Sequence edits in a nanobody designed against an SgcJ/EcaC family oxidoreductase

The target was an SgcJ/EcaC family oxidoreductase from Nonomuraea, possibly a single domain of it.

Target sequence: MSDKIRTENAASDHSASDHSASDHSASDHSASGQALSPGQGASPGTASANGEYAEIATLLTRLAEAWNAGDATAYAALFTEDADYITFDGRLTQGRDAIESSHRWLFDGPLKGSTMAAPADTRFKRLADGAVLVISTGGTTLNGQLRTSTVSFTAVRTPQGWRFASFQNTRVSH

Starting nanobody, numbered sequentially along the chain: QVQLVESGGGLVQVGGSLRLSCVVSGSDSDPLKMGWYRQAPGKRREMVADIFYDGDPMYAGSVKGRFTISRDNAKKTSYLQMNNVKPEDTGVYYCRLWDYNEYWGQGTQVTVSS

A model of the two together, with the target as the first chain:
């Protein structure tokens, strides 16, 4: 896929929403998947899964809150110390400290005043004990312009609670 | 209205140098990423280089080491320094801006002659 390396052109362009963990795409579509639909918590076997998915959903909400506050420290704190963060244009940012500093740059500059909607349309897939794949549609708005993306996270359980170990943003093409 | 004004194109000898500039006006926000693409006759438009708000650049393999992209955020300007140019660098060079929308300049011709 040579185009992704050299030309991350239109596909990567809108990653203004590439803080797009921040992209409201996560809330844009009510993709029901493993989003905490009511039916998921009905049986004993799913009660544990519903509990952990609810905790991860809270993490997504806090991500949006940190974005909307322009709070790079709070934003990065939701990630593990060694997290991998891939933006819309293919840039890889590694580590909580780097995620924090890059978001401070963005919140102080080109993304100042942007907003991220609360997550809505989230799917969960348990990969292993303590590891969950999260697929969501995100959206952010800046100066009245909406950006949408499909985003993925890997959420992991740590001694301090659930945190994101990875993030990847793919801008929704038209 | 967002406008991209390119300058610096023209004729350059093989092995020579040329500097392209692109000034962005009419934008209410800082561009996240600015870049340059080129199109040779009969070929598709290809990425040459781009540069993120924090100054982090990316280059096509064919120009890495010869071309340098930079940006001046205060002036909302990107620059493409083309050194050691080759005949295959001939084409129309387009400035590109990534914001919440995609914007393109009208292009400036670069012709590399021997």
């Amino acid at each position: 896929m040579s185009d992704k390396i050299r030309t991350e052109n239109a596909a990567s362009d809108h990653s203004a929403s590439d803080h797009s963990a921040s992209d409201h795409s996560a809330s844009d579509h009510s993709a029901s998947g493993q989003a905490l639909s009511p039916g998921q918590g009905a049986s004993p076997g799913t009660a544990s899964a519903n509990g952990e998915y609810a905790e991860i959903a809270t993490l997504l909400t806090r991500l949006a809150e940190a974005w909307n506050a322009g709070d790079a420290t709070a934003y990065a704190a939701l990630f593990t110390e060694d997290a991998d963060y891939i933006t819309f244009d293919g840039r890889l940012t590694q580590g909580r400290d780097a995620i924090e500093s890059s978001h401070r740059w963005l919140f102080d500059g080109p993304l100042k005043g942007s907003t991220m909607a609360a997550p809505a349309d989230t799917r969960f897939k348990r990969l292993a004990d303590g590891a969950v794949l999260v697929i969501s549609t995100g959206g952010t708005t800046l100066n009245g312009q909406l950006r949408t993306s499909t985003v993925s996270f890997t959420a992991v359980r740590t001694p301090q609670g659930w945190r994101f170990a990875s993030f990847q943003n793919t801008r929704v093409s038209h | 209205q967002v406008q991209l004004v390119e300058s610096g194109g023209g004729l350059v000898q093989v092995g020579g140098s040329l500097r392209l500039s692109c000034v962005v006006s009419g934008s209410d926000s800082d561009p996240l990423k600015m870049g340059w693409y080129r199109q040779a006759p009969g070929k598709r438009r290809e990425m040459v280089a781009d540069i993120f708000y924090d100054g982090d650049p990316m280059y096509a393999g064919s120009v890495k080491g010869r071309f340098t992209i930079s940006r001046d955020n205060a002036k909302k300007t990107s620059y493409l320094q083309m050194n050691n140019v080759k005949p295959e660098d001939t084409g129309v060079y387009y400035c590109r801006l990534w914001d919440y929308n995609e914007y393109w300049g009208q292009g400036t011709q670069v012709t590399v002659s021997s």

All structures and binding effects were computed rather than measured, and may be mistaken.

Following D54L in CDR2 and Y100S in CDR3, the complex was predicted to be less stable. Neither this variant nor the starting nanobody could be placed reliably on the target, so contacts offered no explanation. The starting sequence remained the working design.

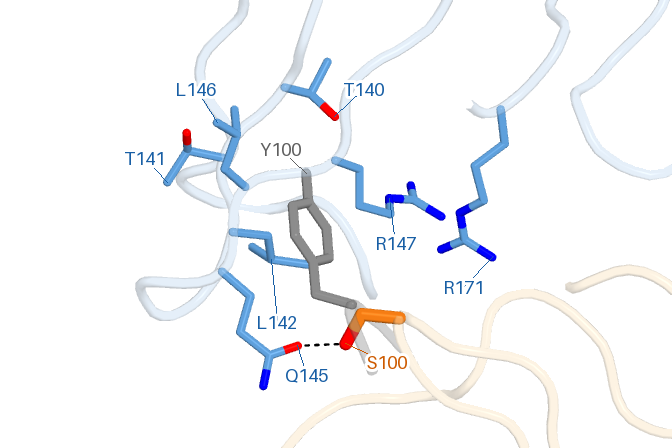
Y100S near target Thr140, Leu142, Gln145 and Arg147, with the old side chain gray, the new one orange and target residues blue. Dashes in these pictures mark polar contacts in a single prediction; the description keeps to bonds found in a majority of the models.

The predicted consequence of Y100R alone was a loss in complex formation. An aromatic CDR3 side chain became a flexible, positive one, but the binding position stayed uncertain and the cause could not be traced. The edit was dropped.

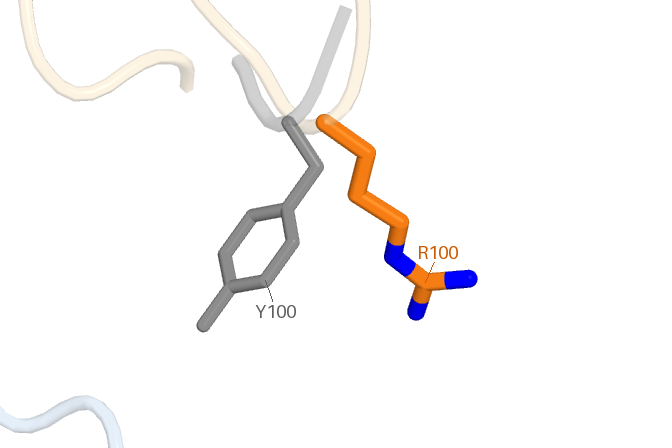
Y100R, with the old binder laid onto the new pose and no target residue close enough to draw.

With D56E in CDR2, the binder was expected to bind less readily. The edit kept the negative charge and lengthened the side chain by one carbon. No dependable contacts were available to interpret, and Asp56 was retained.

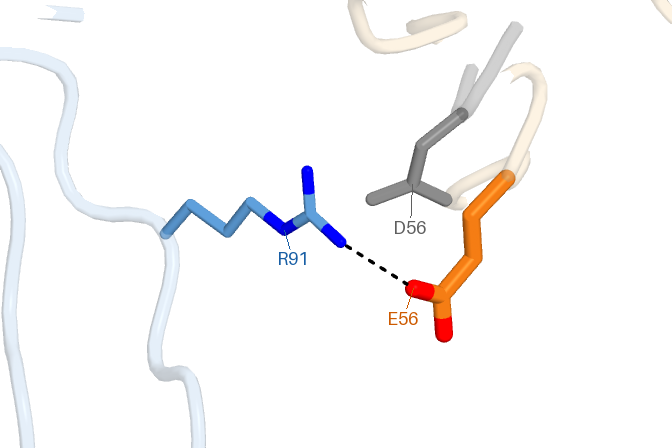
D56E near target Arg91.

R96P with Y100R, both in CDR3, was predicted to reduce affinity. Proline restricts the backbone, but Y100R had already fared poorly alone, and without a reliable pose the proline's role was unclear. Neither edit was kept.

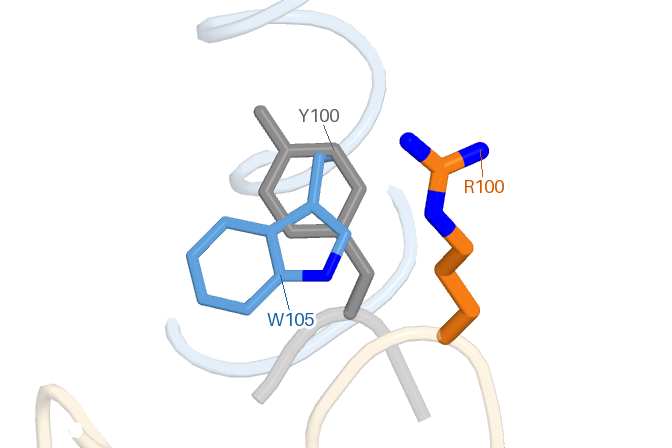
Y100R near target Trp105, with the old binder laid onto the new pose.

Our calculations indicated that S29T in CDR1 with M58R in CDR2 favored complex formation. A credible pose now emerged. Binder Arg58 formed a salt bridge with the target's loop residue Asp89 and hydrogen-bonded to its backbone, while lying against target Arg91 despite their like charges. Binder Thr29 only grazed target Pro110, Leu142 and Asn143. The charge pairing may have helped settle the pose, although the edits were not tested separately. Both entered the working design.

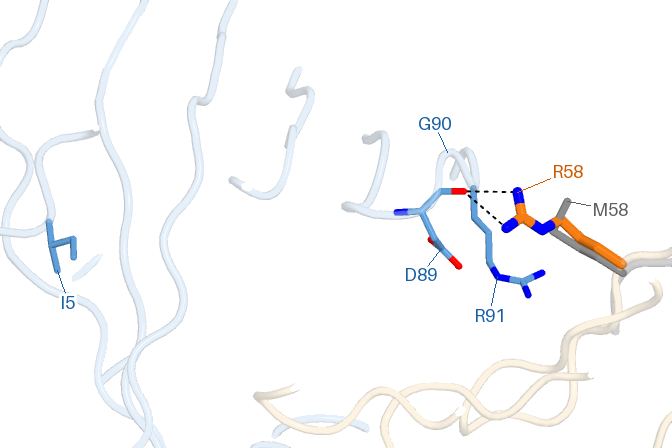
M58R near target Asp89, Gly90 and Arg91.

The variant carrying P57S and R58S in CDR2 was predicted to underperform the working design. Binder Pro57 had only brushed target Arg91, whereas Arg58 had paired with target Asp89. After the edits, the pose was again uncertain. A short, neutral serine cannot form a salt bridge, which may explain the decline, though removing the rigid proline could also have mattered. Both edits were discarded.

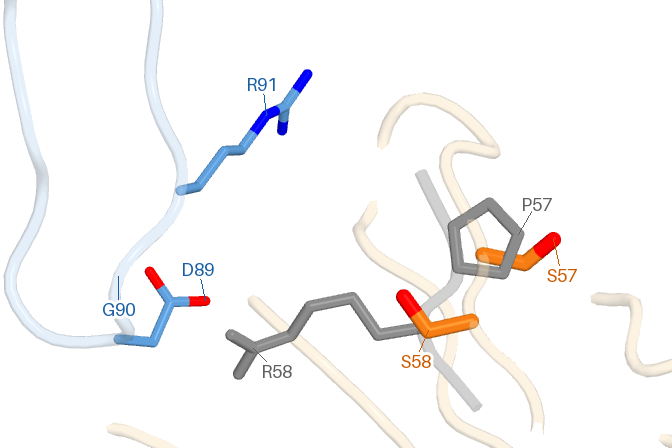
R58S and P57S near target Asp89, Gly90 and Arg91.

Following F52Y in CDR2, the modelled complex was more stable. Binder Phe52 had rested against target Arg91 and Leu106. Tyr52 kept the Arg91 contact and added a hydrogen bond to target Asp89. As the pose shifted, binder Asp30 came against target Gly109, Arg58 lost its bonds to Asp89, and Asp56 lost a backbone hydrogen bond to Arg91. The hydroxyl probably suited this charged patch by letting one residue both pack and hydrogen-bond. The edit was carried forward.

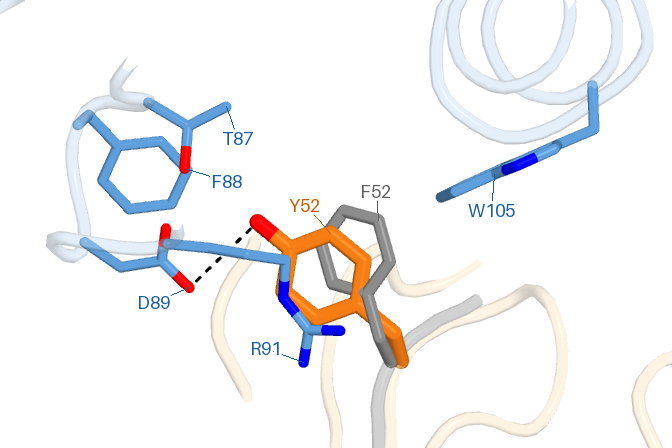
F52Y near target Phe88, Asp89, Arg91 and Trp105, with the old binder laid onto the new pose.

For D28Y in CDR1 with Y53F in CDR2, the computed result was a loss in complex formation. Binder Asp28 had lightly touched target Asn143, and in the shifted pose Tyr28 found no lasting partner. Binder Phe53 packed against target Trp105, Gly109 and Pro110 just as tyrosine had. These small differences did not clearly explain the loss, and neither edit was kept.

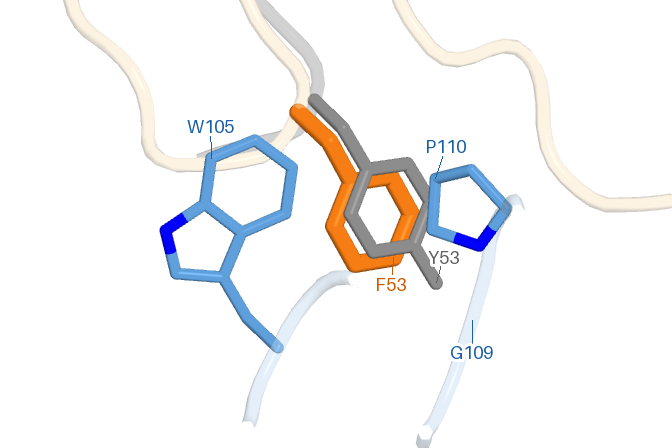
Y53F near target Trp105, Gly109 and Pro110.

With D54N in CDR2, the binder was predicted to bind more readily. Both side chains lay against the target's helical Trp105, where a neutral amide may be easier to shield from water than a carboxylate. The pose also moved, giving binder Asp50 a salt bridge and Tyr52 a hydrogen bond to target Arg91. Asp50 meanwhile approached the like-charged target Asp89, and binder Asp30 left target Gly109. The benefit may therefore have been partly indirect. Asn54 joined the working design.

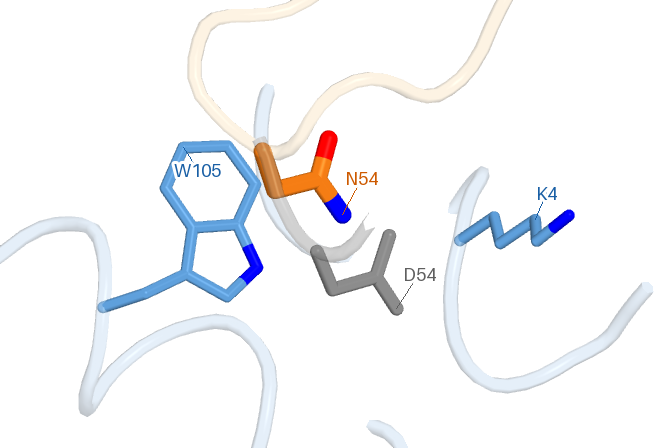
D54N near target Lys4 and Trp105.

D50Q in CDR2 with Y100L in CDR3 was predicted to reduce affinity sharply. Binder Asp50 had paired with target Arg91. Binder Tyr100 had lain along the target's strand residues Thr140 to Leu142 and Gln145 to Arg147, hydrogen-bonding to Thr140 and, through its backbone, to Arg147. The variant had no reliable pose. Glutamine lacks the charge and leucine the hydroxyl, so either edit could have been responsible, and both were dropped.

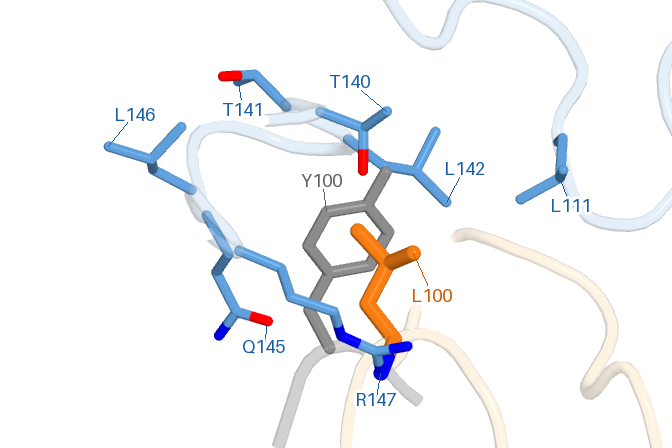
Y100L near target Thr140, Leu142, Gln145 and Arg147.

The calculations indicated that L32I in CDR1 with Y100Q in CDR3 favored complex formation. Binder Leu32 had touched target Trp105 and Pro110, whereas in the shifted pose Ile32 met Phe88, Leu106 and Pro110, a nonpolar group suited to its branched side chain. Binder Gln100 packed less widely than tyrosine, against target Gln145 and Arg147, but kept a hydrogen bond to Thr140 and added others to the backbone of Thr140 and Gln145. An amide, able to donate and accept hydrogen bonds, plausibly fitted these strands well.

Elsewhere, target Arg171 gained a backbone hydrogen bond from binder Asp99 and a salt bridge with Glu102, and binder Asp50 moved away from target Asp89. Both edits were carried forward, their separate contributions unresolved.

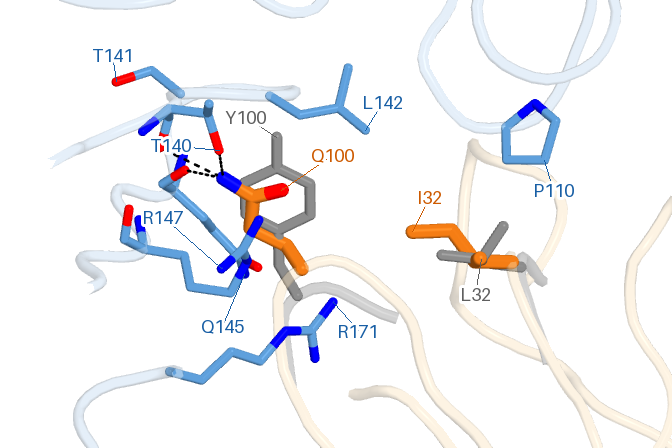
Y100Q and L32I near target Pro110, Thr140, Gln145 and Arg147.

The Y53L variant, edited in CDR2, was predicted to underperform the working design by a wide margin. Binder Tyr53 had covered target Trp105, Gly109 and Pro110, and with leucine the binder could no longer be placed with confidence. This lone edit suggested that hydrophobicity was not enough, and that a flat ring better matched the tryptophan, glycine and proline surface. Tyr53 was retained.

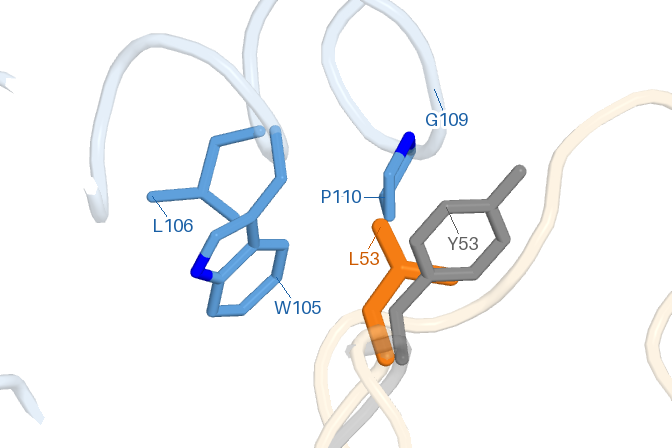
Y53L near target Trp105, Leu106, Gly109 and Pro110, with the variant laid onto the earlier design's pose.

Following Y53N and N54T in CDR2, the complex was computed to be much less stable. Both original residues had packed against target Trp105, and no dependable pose remained. Loss of the ring was a likely cause, given the leucine result, although the threonine's effect could not be separated. Neither edit was kept.

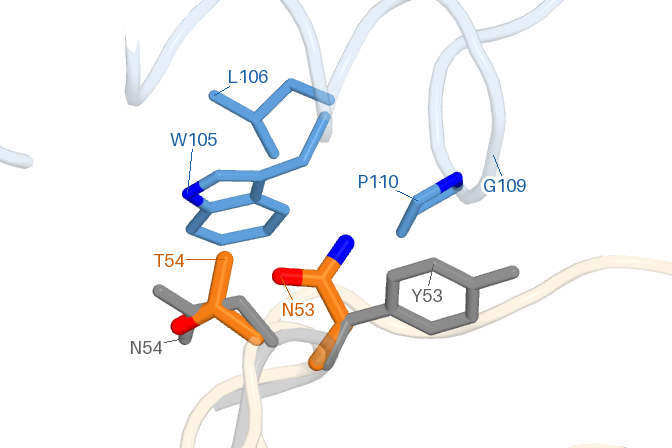
Y53N and N54T near target Trp105, Leu106, Gly109 and Pro110, with the variant laid onto the earlier design's pose.

The predicted consequence of Y53S in CDR2 with D99L in CDR3 was a large loss in complex formation. Binder Ser53 scarcely reached target Trp105 and Pro110, and Leu99 only skimmed target Arg171, without the backbone hydrogen bond of Asp99. In the shifted pose, binder Thr29 traded target Leu142 for Pro110 and a hydrogen bond to Asn143, while binder Asp30 left Pro110. Serine was probably too small to replace the ring, though D99L may have added to the cost. Both edits were discarded.

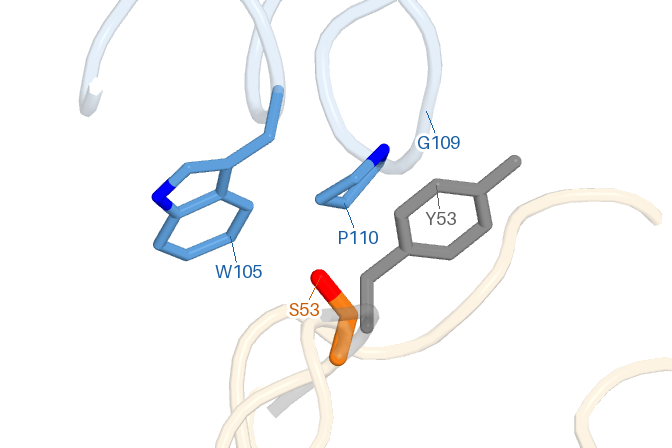
Y53S near target Trp105, Gly109 and Pro110.

With P31R in CDR1 and D50R in CDR2, the binder was expected to bind far less readily. Binder Pro31 had made only glancing contact with target Pro110, while Asp50 had formed a salt bridge with target Arg91. The variant's pose was uncertain. Reversing the charge beside Arg91 could have caused repulsion, and replacing the proline could have loosened CDR1. The working design was unchanged.

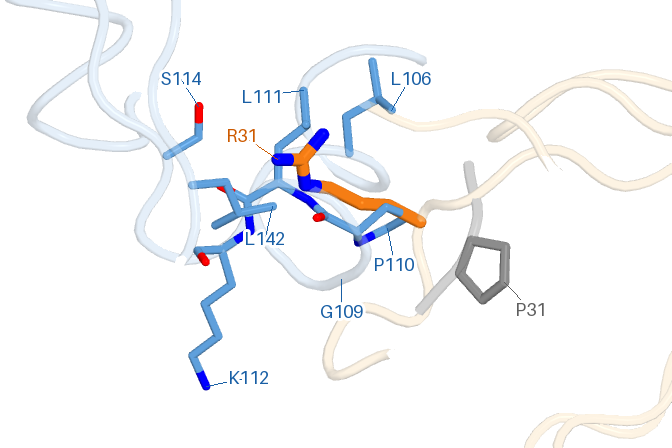
P31R near target Pro110, Leu111, Lys112 and Leu142, with the variant laid onto the earlier design's pose.

D99S with N101D, both in CDR3, was predicted to enhance affinity. Binder Asp101 kept the hydrogen bond that asparagine had made to target Gln145 and added a salt bridge with target Arg147. The pose shifted, the backbone hydrogen bond at binder position 99 switched from target Arg171 to His14, and binder Gln100 lost its bond to the Thr140 side chain. Moving the negative charge within reach of Arg147 was a plausible source of the gain, though neither edit was isolated. Both entered the working design.

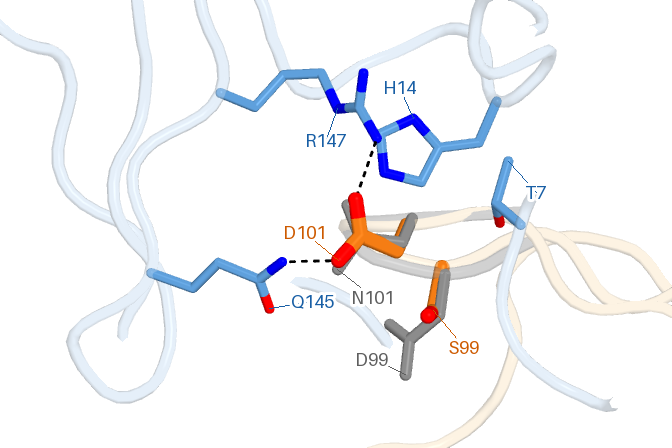
N101D and D99S near target His14, Gln145 and Arg147, with the old binder laid onto the new pose.

Our calculations indicated that D50N in CDR2 with E102R in CDR3 strongly disfavored complex formation. Binder Asn50 lost the salt bridge to target Arg91 and held no other steady contact. Binder Glu102 had by then only grazed target Phe88 and Arg147, and Arg102 hydrogen-bonded to the Phe88 backbone. As the pose moved, binder Ile32 left target Leu111 and Tyr52 lost its hydrogen bond to Arg91. Both edits removed negative charge facing an arginine-rich surface, which may have been the cost. Neither was kept.

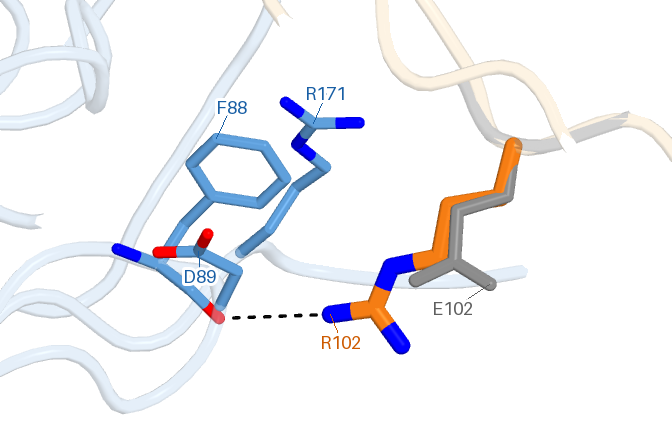
E102R near target Phe88, Asp89 and Arg171, with the old binder laid onto the new pose.

The P57T variant, edited in CDR2, was predicted to perform about like the working design. Neither proline nor threonine held a steady target contact. The pose nevertheless shifted, and target Arg91 lost its bonds with binder Asp50 and Tyr52 but also its like-charged neighbor, binder Lys33. These changes may have offset one another, and they cautioned against treating the Asp50 salt bridge as indispensable. Pro57 was retained.

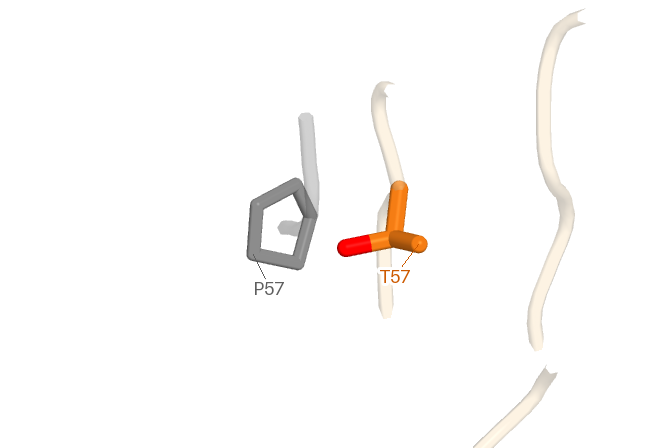
P57T, with no target residue close enough to draw.

The best design overall was thus the one reached with D99S and N101D, which also carried S29T, L32I, F52Y, D54N, M58R and Y100Q. It was predicted to bind far better than the starting nanobody, with a confidently modelled interface.

Final sequence: QVQLVESGGGLVQVGGSLRLSCVVSGSDTDPIKMGWYRQAPGKRREMVADIYYNGDPRYAGSVKGRFTISRDNAKKTSYLQMNNVKPEDTGVYYCRLWSQDEYWGQGTQVTVSS

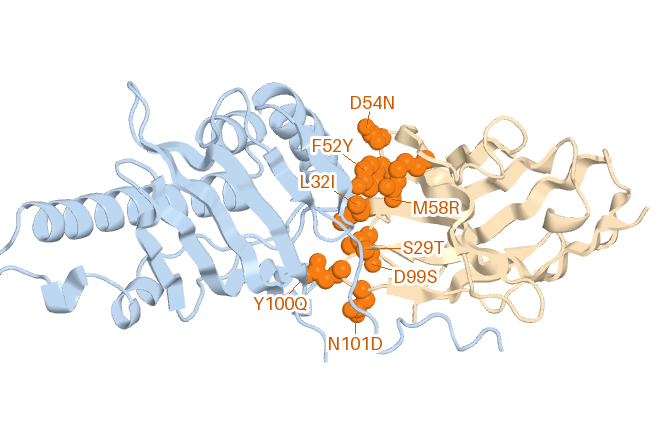
The whole final complex, with the target pale blue, the binder pale orange and side chains that differ from the start as orange spheres.

The predictions favored a binder that engaged three areas of this target. Around target Trp105, Leu106 and Gly109 to Leu111, they favored an aromatic ring at binder position 53, preferably tyrosine, with neutral Asn54 against Trp105 and nonpolar Ile32 against Leu106, Pro110 and Leu111. At target Asp89 and Arg91, they favored a hydrogen-bonding ring, Tyr52, among complementary charges: binder Asp50 and Asp56 paired with Arg91, and Lys33 with Asp89, while Arg58 ended up packed against Arg91. Along target Thr140, Gln145 and Arg147, they favored an amide at binder position 100 to bond with the strand backbone and an acid at 101 to pair with Arg147, with Trp98 resting on nearby target Phe88.

The predictions argued most clearly against a nonaromatic side chain at binder position 53. Every variant that replaced Asp50 also fared much worse, although each carried a second edit. Arginine at position 100 and glutamate at 56 were disfavored as well, but were tested only before a reliable pose had emerged. The support for individual edits was firmest for F52Y and D54N, each of which improved predicted binding on its own.